# Reading a nanobody interface with General stress protein 26

The starting design is a 117-residue nanobody modelled against General stress protein 26 from Alphaproteobacteria, which it meets with all three CDR loops and part of its framework.

Starting design: EVQLVESGGGLVQPGGSLRLSCAASGGTVSTFIIGWFRQAPGKEREFVAAISQIYGKTAYADSVKGRFTISADNSKNTAYLQMNSLKPEDTAVYYCAKYSGSDWGDWGQGTLVTVSS

Target: MTKDHHDDTDMTPAEVQDRIWELAKKIDICMFTTWDGERQRSRPLSARVHRDQHAIYFLVDIEGHKNGEIERYPFVSLAWVDSGGHKYAVISGKAKLSNDRGKITELWSDWDKAWWEDANDPDIRLITVTPEDGELWDSPNRAVSLAKMAFAAVTGATPDMGDNAKVDL

Modelled complex:
Amino acid sequence: MTKDHHDDTDMTPAEVQDRIWELAKKIDICMFTTWDGERQRSRPLSARVHRDQHAIYFLVDIEGHKNGEIERYPFVSLAWVDSGGHKYAVISGKAKLSNDRGKITELWSDWDKAWWEDANDPDIRLITVTPEDGELWDSPNRAVSLAKMAFAAVTGATPDMGDNAKVDL
Amino acid sequence: EVQLVESGGGLVQPGGSLRLSCAASGGTVSTFIIGWFRQAPGKEREFVAAISQIYGKTAYADSVKGRFTISADNSKNTAYLQMNSLKPEDTAVYYCAKYSGSDWGDWGQGTLVTVSS
């Protein structure tokens, strides 16, 4: 029989949410999983985490196979793994492909020179992932269950508790 | 947290070569994007080069392409910047850093490179 913990070390849903965003930003590279109509496909991508915009951005090439997959099947999974193997964060959300030049220029960083000469390269496309839910594993001695919160920024309201406590990220 | 320590700076004549080292601890250099920056007195810190072993990719600032090479030795958990054909304009304090979530952090203390005749 599975039983919830009620000790002082349990994280609230708001704390889980905070930790997921923190880990995603800190780890950077995630495994980005799409559905191609037949099977799941995963690849590493550098995630540009913007909690203040409730978004995770990716700069990608127009010729990427995942672009067509996302347009047909927009629900994706993003997984971050701490190199030490003790912390894991997963975010599920909806992906949208666009050619938003203003946002692409805003997100452009020095590392992007590995792929494109500059931010004006016409082959650059933007994937925007809007998080919907997430899950955290934060210790070899402690499993933290998936939490889906009613509010992205907790205002002091008690989150939904129990097996169905899923909220938008 | 990853700790990065730069070494290998010094005085070199124009046209000379120098290799900088960035030793990492608290993290494995093959698992993150590591880069070099430099800052001349009175100027803003500027990007020099970066490497990701996960992607098998490198990036260079236009001012150093063809002269500088970034690499890593996983057995020593260390990234390197090989600087050839050095110019007085390359004089700066060189810093290494870890790329994280659209930003650079875990900066080292820096190592001074002086290119002077």

The binder's Ile33, Ala50, Ser52, Tyr55, Lys57, Ala59 and Tyr99 gather around target Trp111. In CDR2, Ile54 and Tyr55 cover target Ile29 and Pro44, while CDR3 reaches target Lys26, Asp28 and Arg48.

All structures and binding outcomes here are computed rather than measured. Numbering is sequential along each chain and follows no antibody scheme. Residues belong to the binder unless marked as the target's.

## 1. Ile33Pro

Would the Ile33Pro design be preferred over the starting sequence for engaging the target?

Result: No, the starting sequence is predicted to bind far better. Ile33 in CDR1 rests against target Ile29 and Trp111, whereas the proline design cannot be placed reliably. Proline lacks a backbone NH and may distort this stretch.

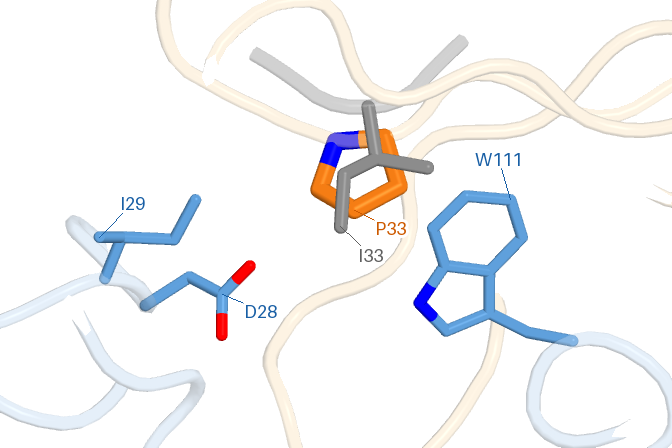
Ile33Pro, with the old side chain gray, the new one orange, and target Asp28, Ile29 and Trp111 blue. These views use one predicted model apiece and draw its polar contacts as dashes; some don't hold up in repeat predictions, and the text doesn't count them.

## 2. Ile33Thr and Tyr99Leu

Would Ile33Thr with Tyr99Leu compromise the binder's hold?

Result: Unlikely; the predicted hold stays about the same, and the parent sequence is kept. Both positions still meet target Trp111. Position 33 leaves target Ile29, and position 99 in CDR3 loses target Asp28 and its hydrogen bond to target Ser109. Tyr55 also loses its bond to the target Leu45 backbone. The contacts do not explain why these losses cost so little.

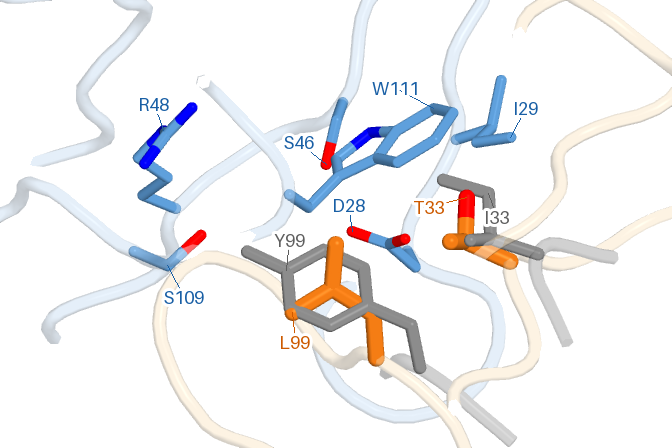
Ile33Thr and Tyr99Leu with target Asp28, Ile29, Ser46, Arg48, Ser109 and Trp111.

## 3. Ser52Gln

Is Ser52Gln expected to enhance affinity, reduce it or leave it alone?

Result: It reduces predicted affinity. Either side chain at this CDR2 position contacts target Trp111, but with glutamine present, Tyr55 loses target Ile29 and Leu45, including the backbone hydrogen bond to the latter. The longer side chain may push its neighbor out of place.

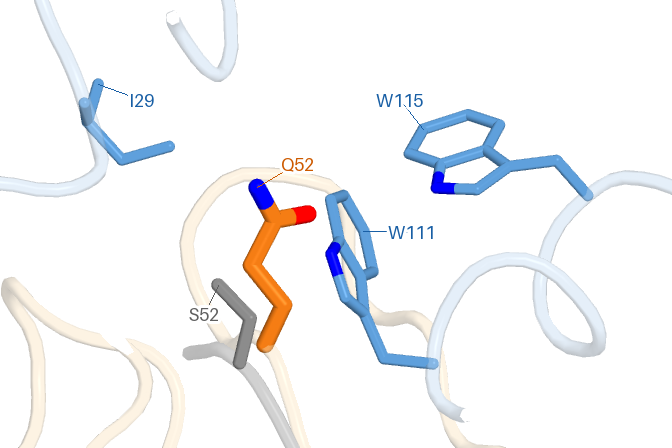
Ser52Gln beside target Ile29, Trp111 and Trp115.

## 4. Ala59Gln and Ser102Gln

Is Ala59Gln with Ser102Gln an improvement over the parent sequence?

Result: No, it is predicted to be a large step backward. Ala59 in CDR2 nestles against target Trp111, Lys113 and Ala114, and Ser102 in CDR3 meets target Arg48. With both glutamines, no dependable binding arrangement emerges. Crowding against the target helix at position 59 is plausible, though either change could be responsible.

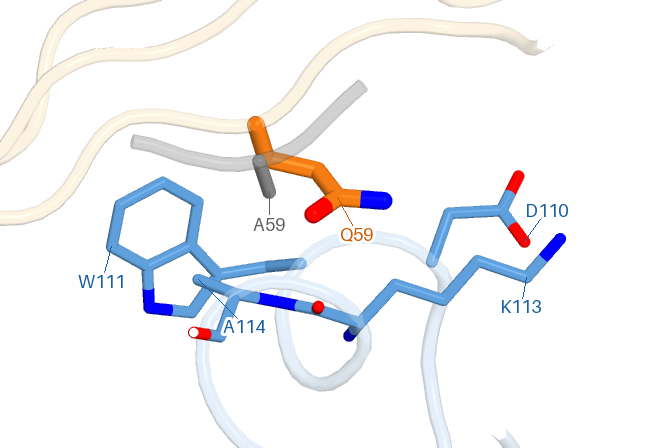
Ala59Gln with target Asp110, Trp111, Lys113 and Ala114.

## 5. Ile51Pro

Is binding diminished in the Ile51Pro design?

Result: Yes, predicted binding is greatly diminished. Ile51 in CDR2 only grazes target Trp111, yet proline leaves the binder's placement uncertain. The damage is probably structural, with proline disturbing the strand that supports the loop.

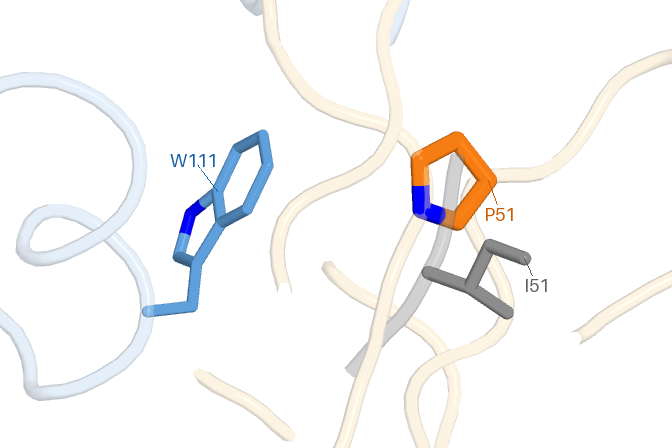
Ile51Pro near target Trp111.

## 6. Tyr55Ser and Gly101Lys

Does Tyr55Ser with Gly101Lys make a stronger binder?

Result: No, it is predicted to be far weaker, and no trustworthy complex is obtained. Tyr55 spans target Ile29, Pro44, Leu45, Trp111 and Trp115, a hydrophobic surface that serine is too small to cover. Gly101 in CDR3 skims target Lys25, Asp28 and Ala47, where lysine might crowd the interface or restrict the loop. The two effects cannot be separated.

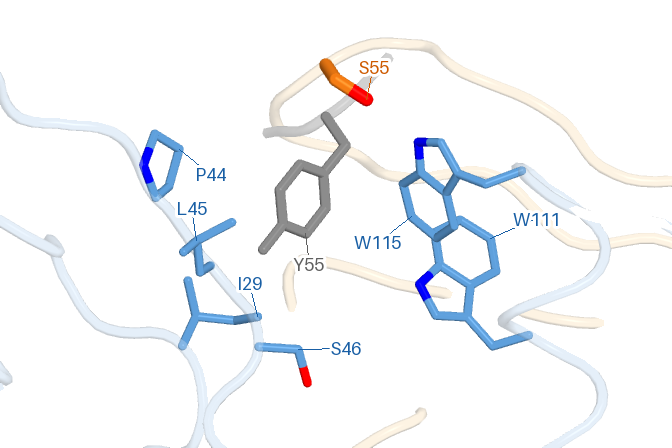
Tyr55Ser among target Ile29, Pro44, Leu45, Ser46, Trp111 and Trp115.

## 7. Ile54Val and Ser102Asp

Would Ile54Val with Ser102Asp be preferred over the parent sequence?

Result: Yes, it is predicted to bind better, and both changes carry forward. Val54 keeps isoleucine's contacts with target Ile29 and Pro44. Position 102 trades target Arg48 for a salt bridge to target Lys25, plus packing and a hydrogen bond with target His50. Tyr55 loses its bond to the target Leu45 backbone. An acid facing this basic patch is a plausible source of the gain, but valine may contribute too.

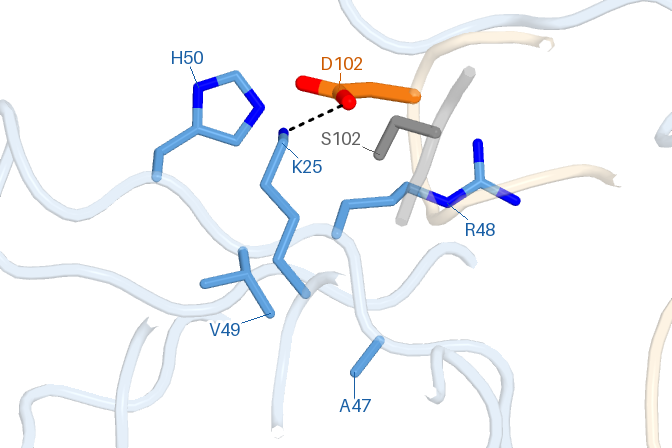
Ser102Asp with target Lys25, Ala47, Arg48, Val49 and His50.

## 8. Thr31Gln

Would Thr31Gln loosen the binder's hold?

Result: Unlikely; the modelled hold is much the same, so threonine stays. Thr31 in CDR1 brushes target Ile29, and glutamine adds only a faint touch on target Ser83. The position appears peripheral.

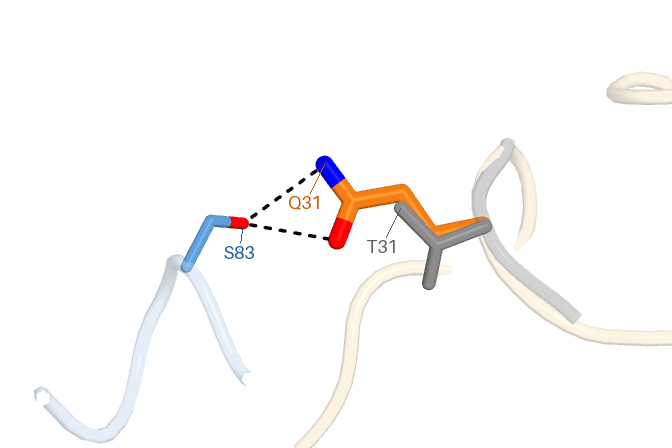
Thr31Gln near target Ser83.

## 9. Ser100Asn

Is Ser100Asn expected to be affinity-enhancing, affinity-reducing or affinity-neutral?

Result: Affinity-neutral in the prediction, and the parent sequence stands. At this CDR3 position, serine and asparagine both make glancing contact with target Lys25, Lys26 and Asp28. One small polar group seems to serve as well as the other.

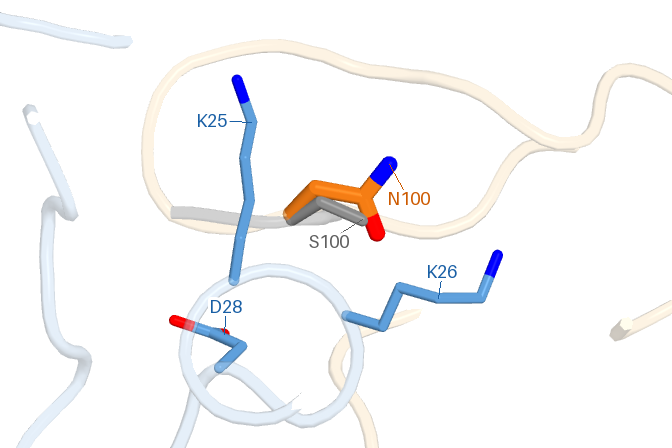
Ser100Asn beside target Lys25, Lys26 and Asp28.

## 10. Thr31His and Ala59Met

Does Thr31His with Ala59Met improve on the parent sequence?

Result: No, computed binding takes a large step backward. His31 only skirts target Ile29, Val81 and Ser83. Met59 keeps target Trp111 and Lys113 but loses target Ala114, and Tyr55 comes away from target Trp111. Asp62 escapes the like charge of target Glu117, evidently without compensating. As in design 4, extra bulk at position 59 is the suspect, though neither design isolates it.

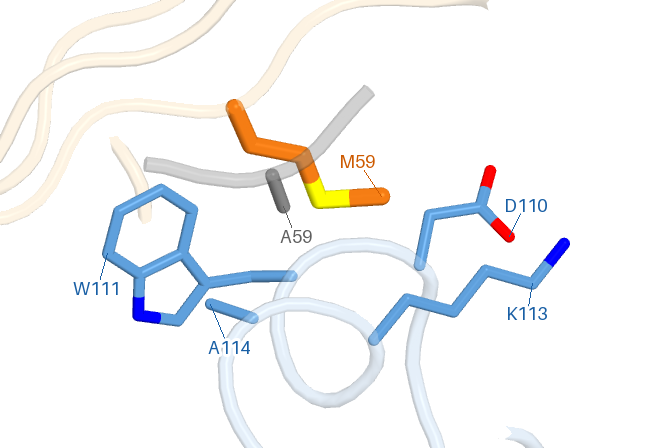
Ala59Met with target Asp110, Trp111, Lys113 and Ala114.

## 11. Ile33Phe and Ser52Tyr

Is binding diminished by Ile33Phe with Ser52Tyr?

Result: Yes, predicted binding falls sharply. In the parent sequence, Ile33 lies against target Ile29 and Trp111, while Ser52 just reaches target Ile29. With both rings added, the binder finds no convincing position, perhaps because they overfill the space.

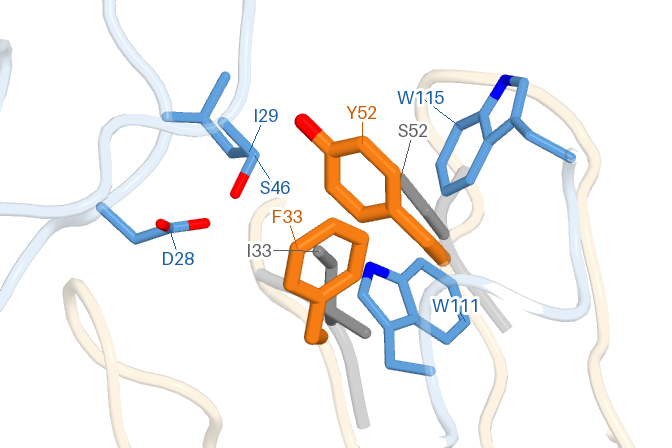
Ile33Phe and Ser52Tyr with target Asp28, Ile29, Ser46, Trp111 and Trp115.

## 12. Tyr55Met and Asp102Trp

Is the design with Tyr55Met and Asp102Trp a stronger binder?

Result: No, it is predicted to be weaker. Met55 retains target Ile29, Leu45 and Trp115 but gives up target Pro44, Ser46 and Trp111. Trp102 leans on target Arg48 and His50 and still hydrogen-bonds to the histidine, but the salt bridge to target Lys25 is gone. Reduced hydrophobic coverage, the missing charge or both could explain the decline.

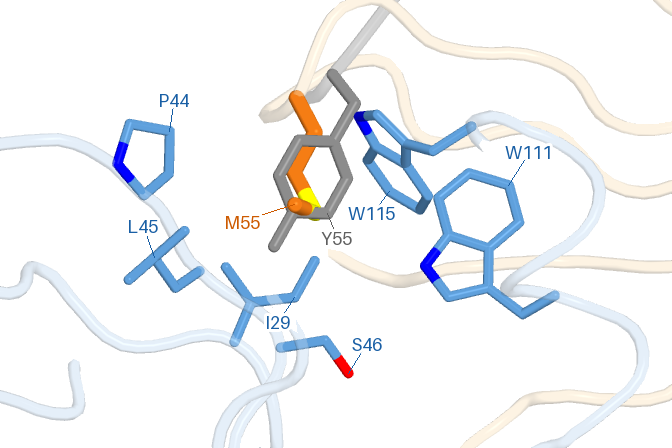
Tyr55Met among target Ile29, Pro44, Leu45, Ser46, Trp111 and Trp115.

## 13. Val54Phe

Would the Val54Phe design be preferred for engaging the target?

Result: No, the parent sequence is predicted to bind better. Phenylalanine meets target Ile29 and Pro44 just as valine does, but Ile33 loses target Ile29, and Tyr55 loses target Pro44 and Leu45. The ring seems to take space at its neighbors' expense.

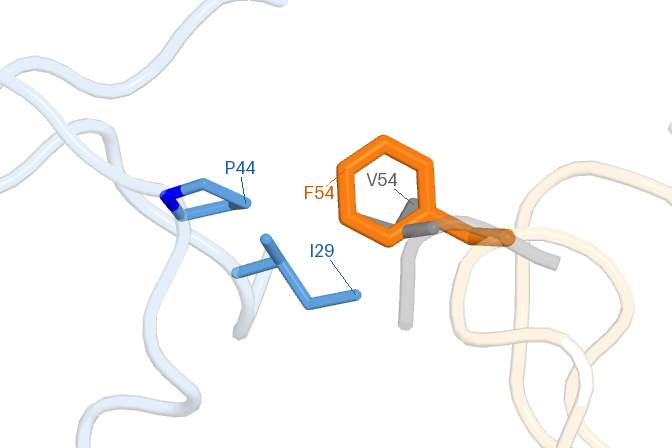
Val54Phe beside target Ile29 and Pro44.

## 14. Ile33Leu

Would Ile33Leu compromise the hold on the target?

Result: Yes, the modelled hold weakens. Leucine keeps target Trp111 but loses target Ile29. Elsewhere, Asp102 loses its hydrogen bond to target His50, and Asp62 moves away from target Glu117. Threonine also lost target Ile29 in design 2 without an overall penalty, so shape may matter more than that contact: isoleucine and threonine branch at the beta carbon, and leucine does not.

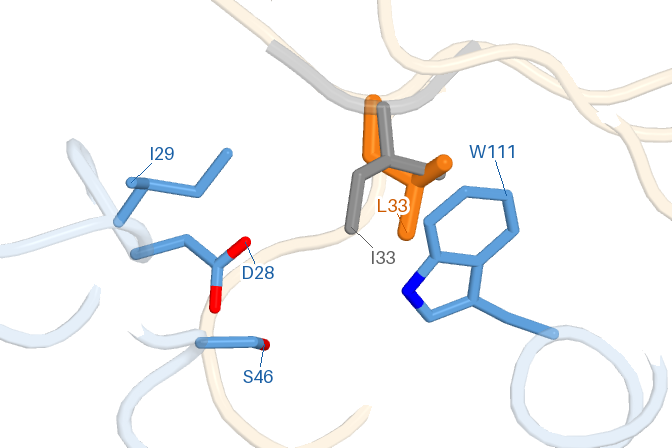
Ile33Leu with target Asp28, Ile29, Ser46 and Trp111.

## 15. Tyr99Trp

Is Tyr99Trp expected to raise affinity, lower it or make no difference?

Result: It raises predicted affinity and joins the parent sequence. Tryptophan preserves the packing against target Asp28 and Ser109, while the hydrogen bond switches from target Ser109 to target Ser46. Gly101 also gains a backbone-to-backbone hydrogen bond with target Lys25, suggesting that the larger ring seats CDR3 more favorably.

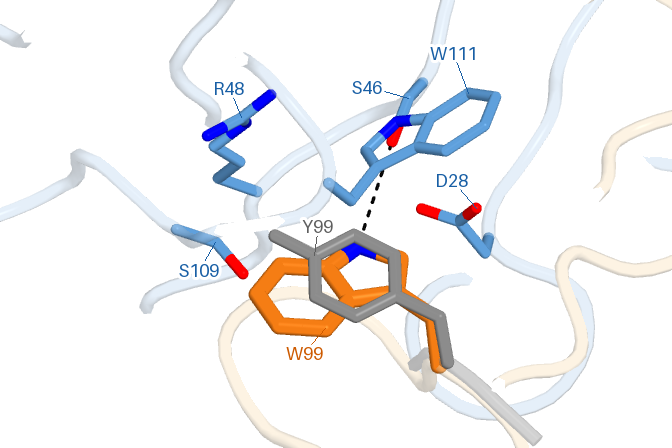
Tyr99Trp with target Asp28, Ser46, Arg48, Ser109 and Trp111.

## 16. Tyr55Phe

Is Tyr55Phe an improvement over the parent sequence?

Result: Yes, it is a predicted improvement and carries forward. Phenylalanine keeps the contacts with target Ile29, Pro44, Leu45, Ser46, Trp111 and Trp115, giving up the hydrogen bond to the target Ser46 backbone. In this largely nonpolar pocket, that bond may not repay the cost of stripping water from tyrosine's hydroxyl.

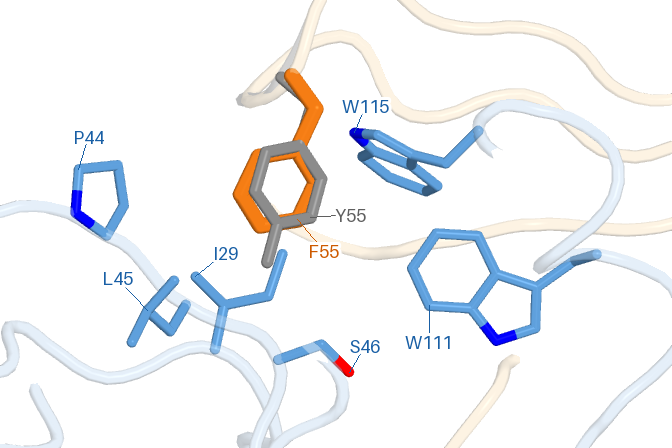
Tyr55Phe among target Ile29, Pro44, Leu45, Ser46, Trp111 and Trp115.

## 17. Ile33Leu and Lys98Tyr

Is binding diminished when Ile33Leu accompanies Lys98Tyr?

Result: Yes, computed binding is greatly diminished. Position 33 still meets target Trp111, and position 98 in CDR3 still bonds to the target Lys26 backbone. However, salt bridges disappear between Asp62 and target Lys113 and between Asp102 and target Lys25. Asp102 instead touches target Arg48 and hydrogen-bonds to target His50. Leucine was unfavorable alone in an earlier parent sequence, so tyrosine's share is unclear.

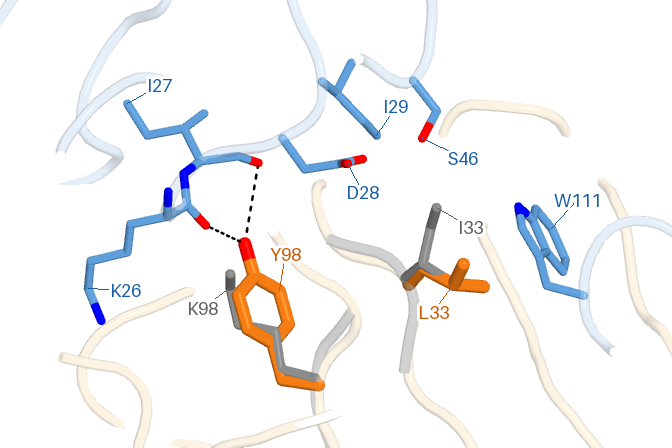
Ile33Leu and Lys98Tyr with target Lys26, Ile27, Asp28, Ile29, Ser46 and Trp111.

## 18. Phe55Thr and Asp102Gly

Does Phe55Thr with Asp102Gly give a stronger binder?

Result: No, it is predicted to be far weaker. Thr55 makes no lasting contact where phenylalanine filled the pocket. Gly102 loses target Lys25 and His50 and merely grazes target Asp28, Ala47 and Arg48. Val54 leaves target Pro44, and Trp99 leaves target Asp28. Asp103 takes over the salt bridge to target Lys25 and Gly101 gains backbone hydrogen bonds, so the missing ring may be the greater loss, although neither change is isolated.

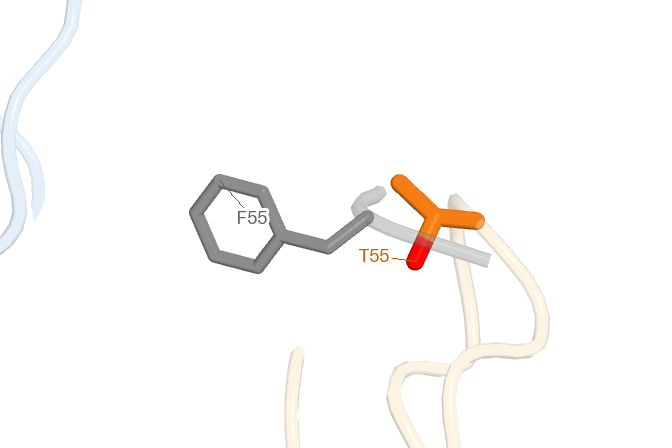
Phe55Thr, with the old binder laid onto the new pose and no target residue near enough to draw.

## What this target wants from a binder

The best design overall is design 16, which carries Ile54Val, Tyr55Phe, Tyr99Trp and Ser102Asp. It is predicted to bind far better than the start, with a confidently modelled interface.

Final design: EVQLVESGGGLVQPGGSLRLSCAASGGTVSTFIIGWFRQAPGKEREFVAAISQVFGKTAYADSVKGRFTISADNSKNTAYLQMNSLKPEDTAVYYCAKWSGDDWGDWGQGTLVTVSS

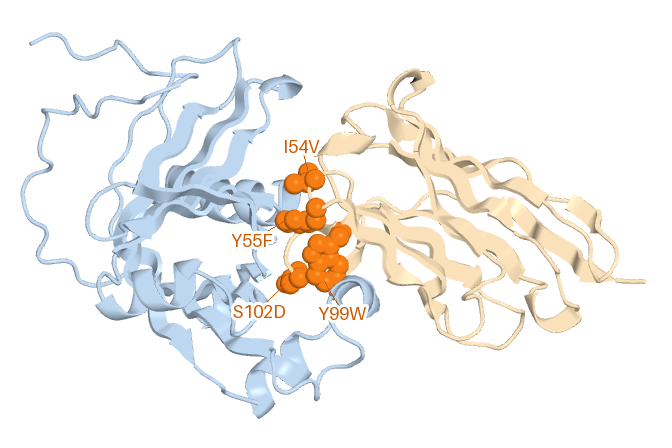
The final complex, with the target pale blue, the binder pale orange and side chains that differ from the start as orange spheres.

The predictions favor an aromatic ring at position 55, preferably phenylalanine, in the pocket lined by target Ile29, Pro44, Leu45, Trp111 and Trp115. Around it they favor compact side chains: beta-branched Ile33 against target Trp111, Val54 over target Ile29 and Pro44, serine at 52 and probably alanine at 59.

In CDR3, they favor tryptophan at 99 against target Asp28 and Ser109, and probably an acid at 102 facing target Lys25 and His50, although that change arrived together with Val54. Lys98 and Gly101 bond to the target backbone, while framework Glu1 and Asp62 form salt bridges with target Lys26 and Lys113, respectively. The single polar swaps at 31 and 100 make little difference.

The predictions argue against proline at 33 or 51, leucine at 33, and added bulk at 52 or 54. On the evidence of paired changes, they also disfavor long side chains at 59 and removing the ring at 55.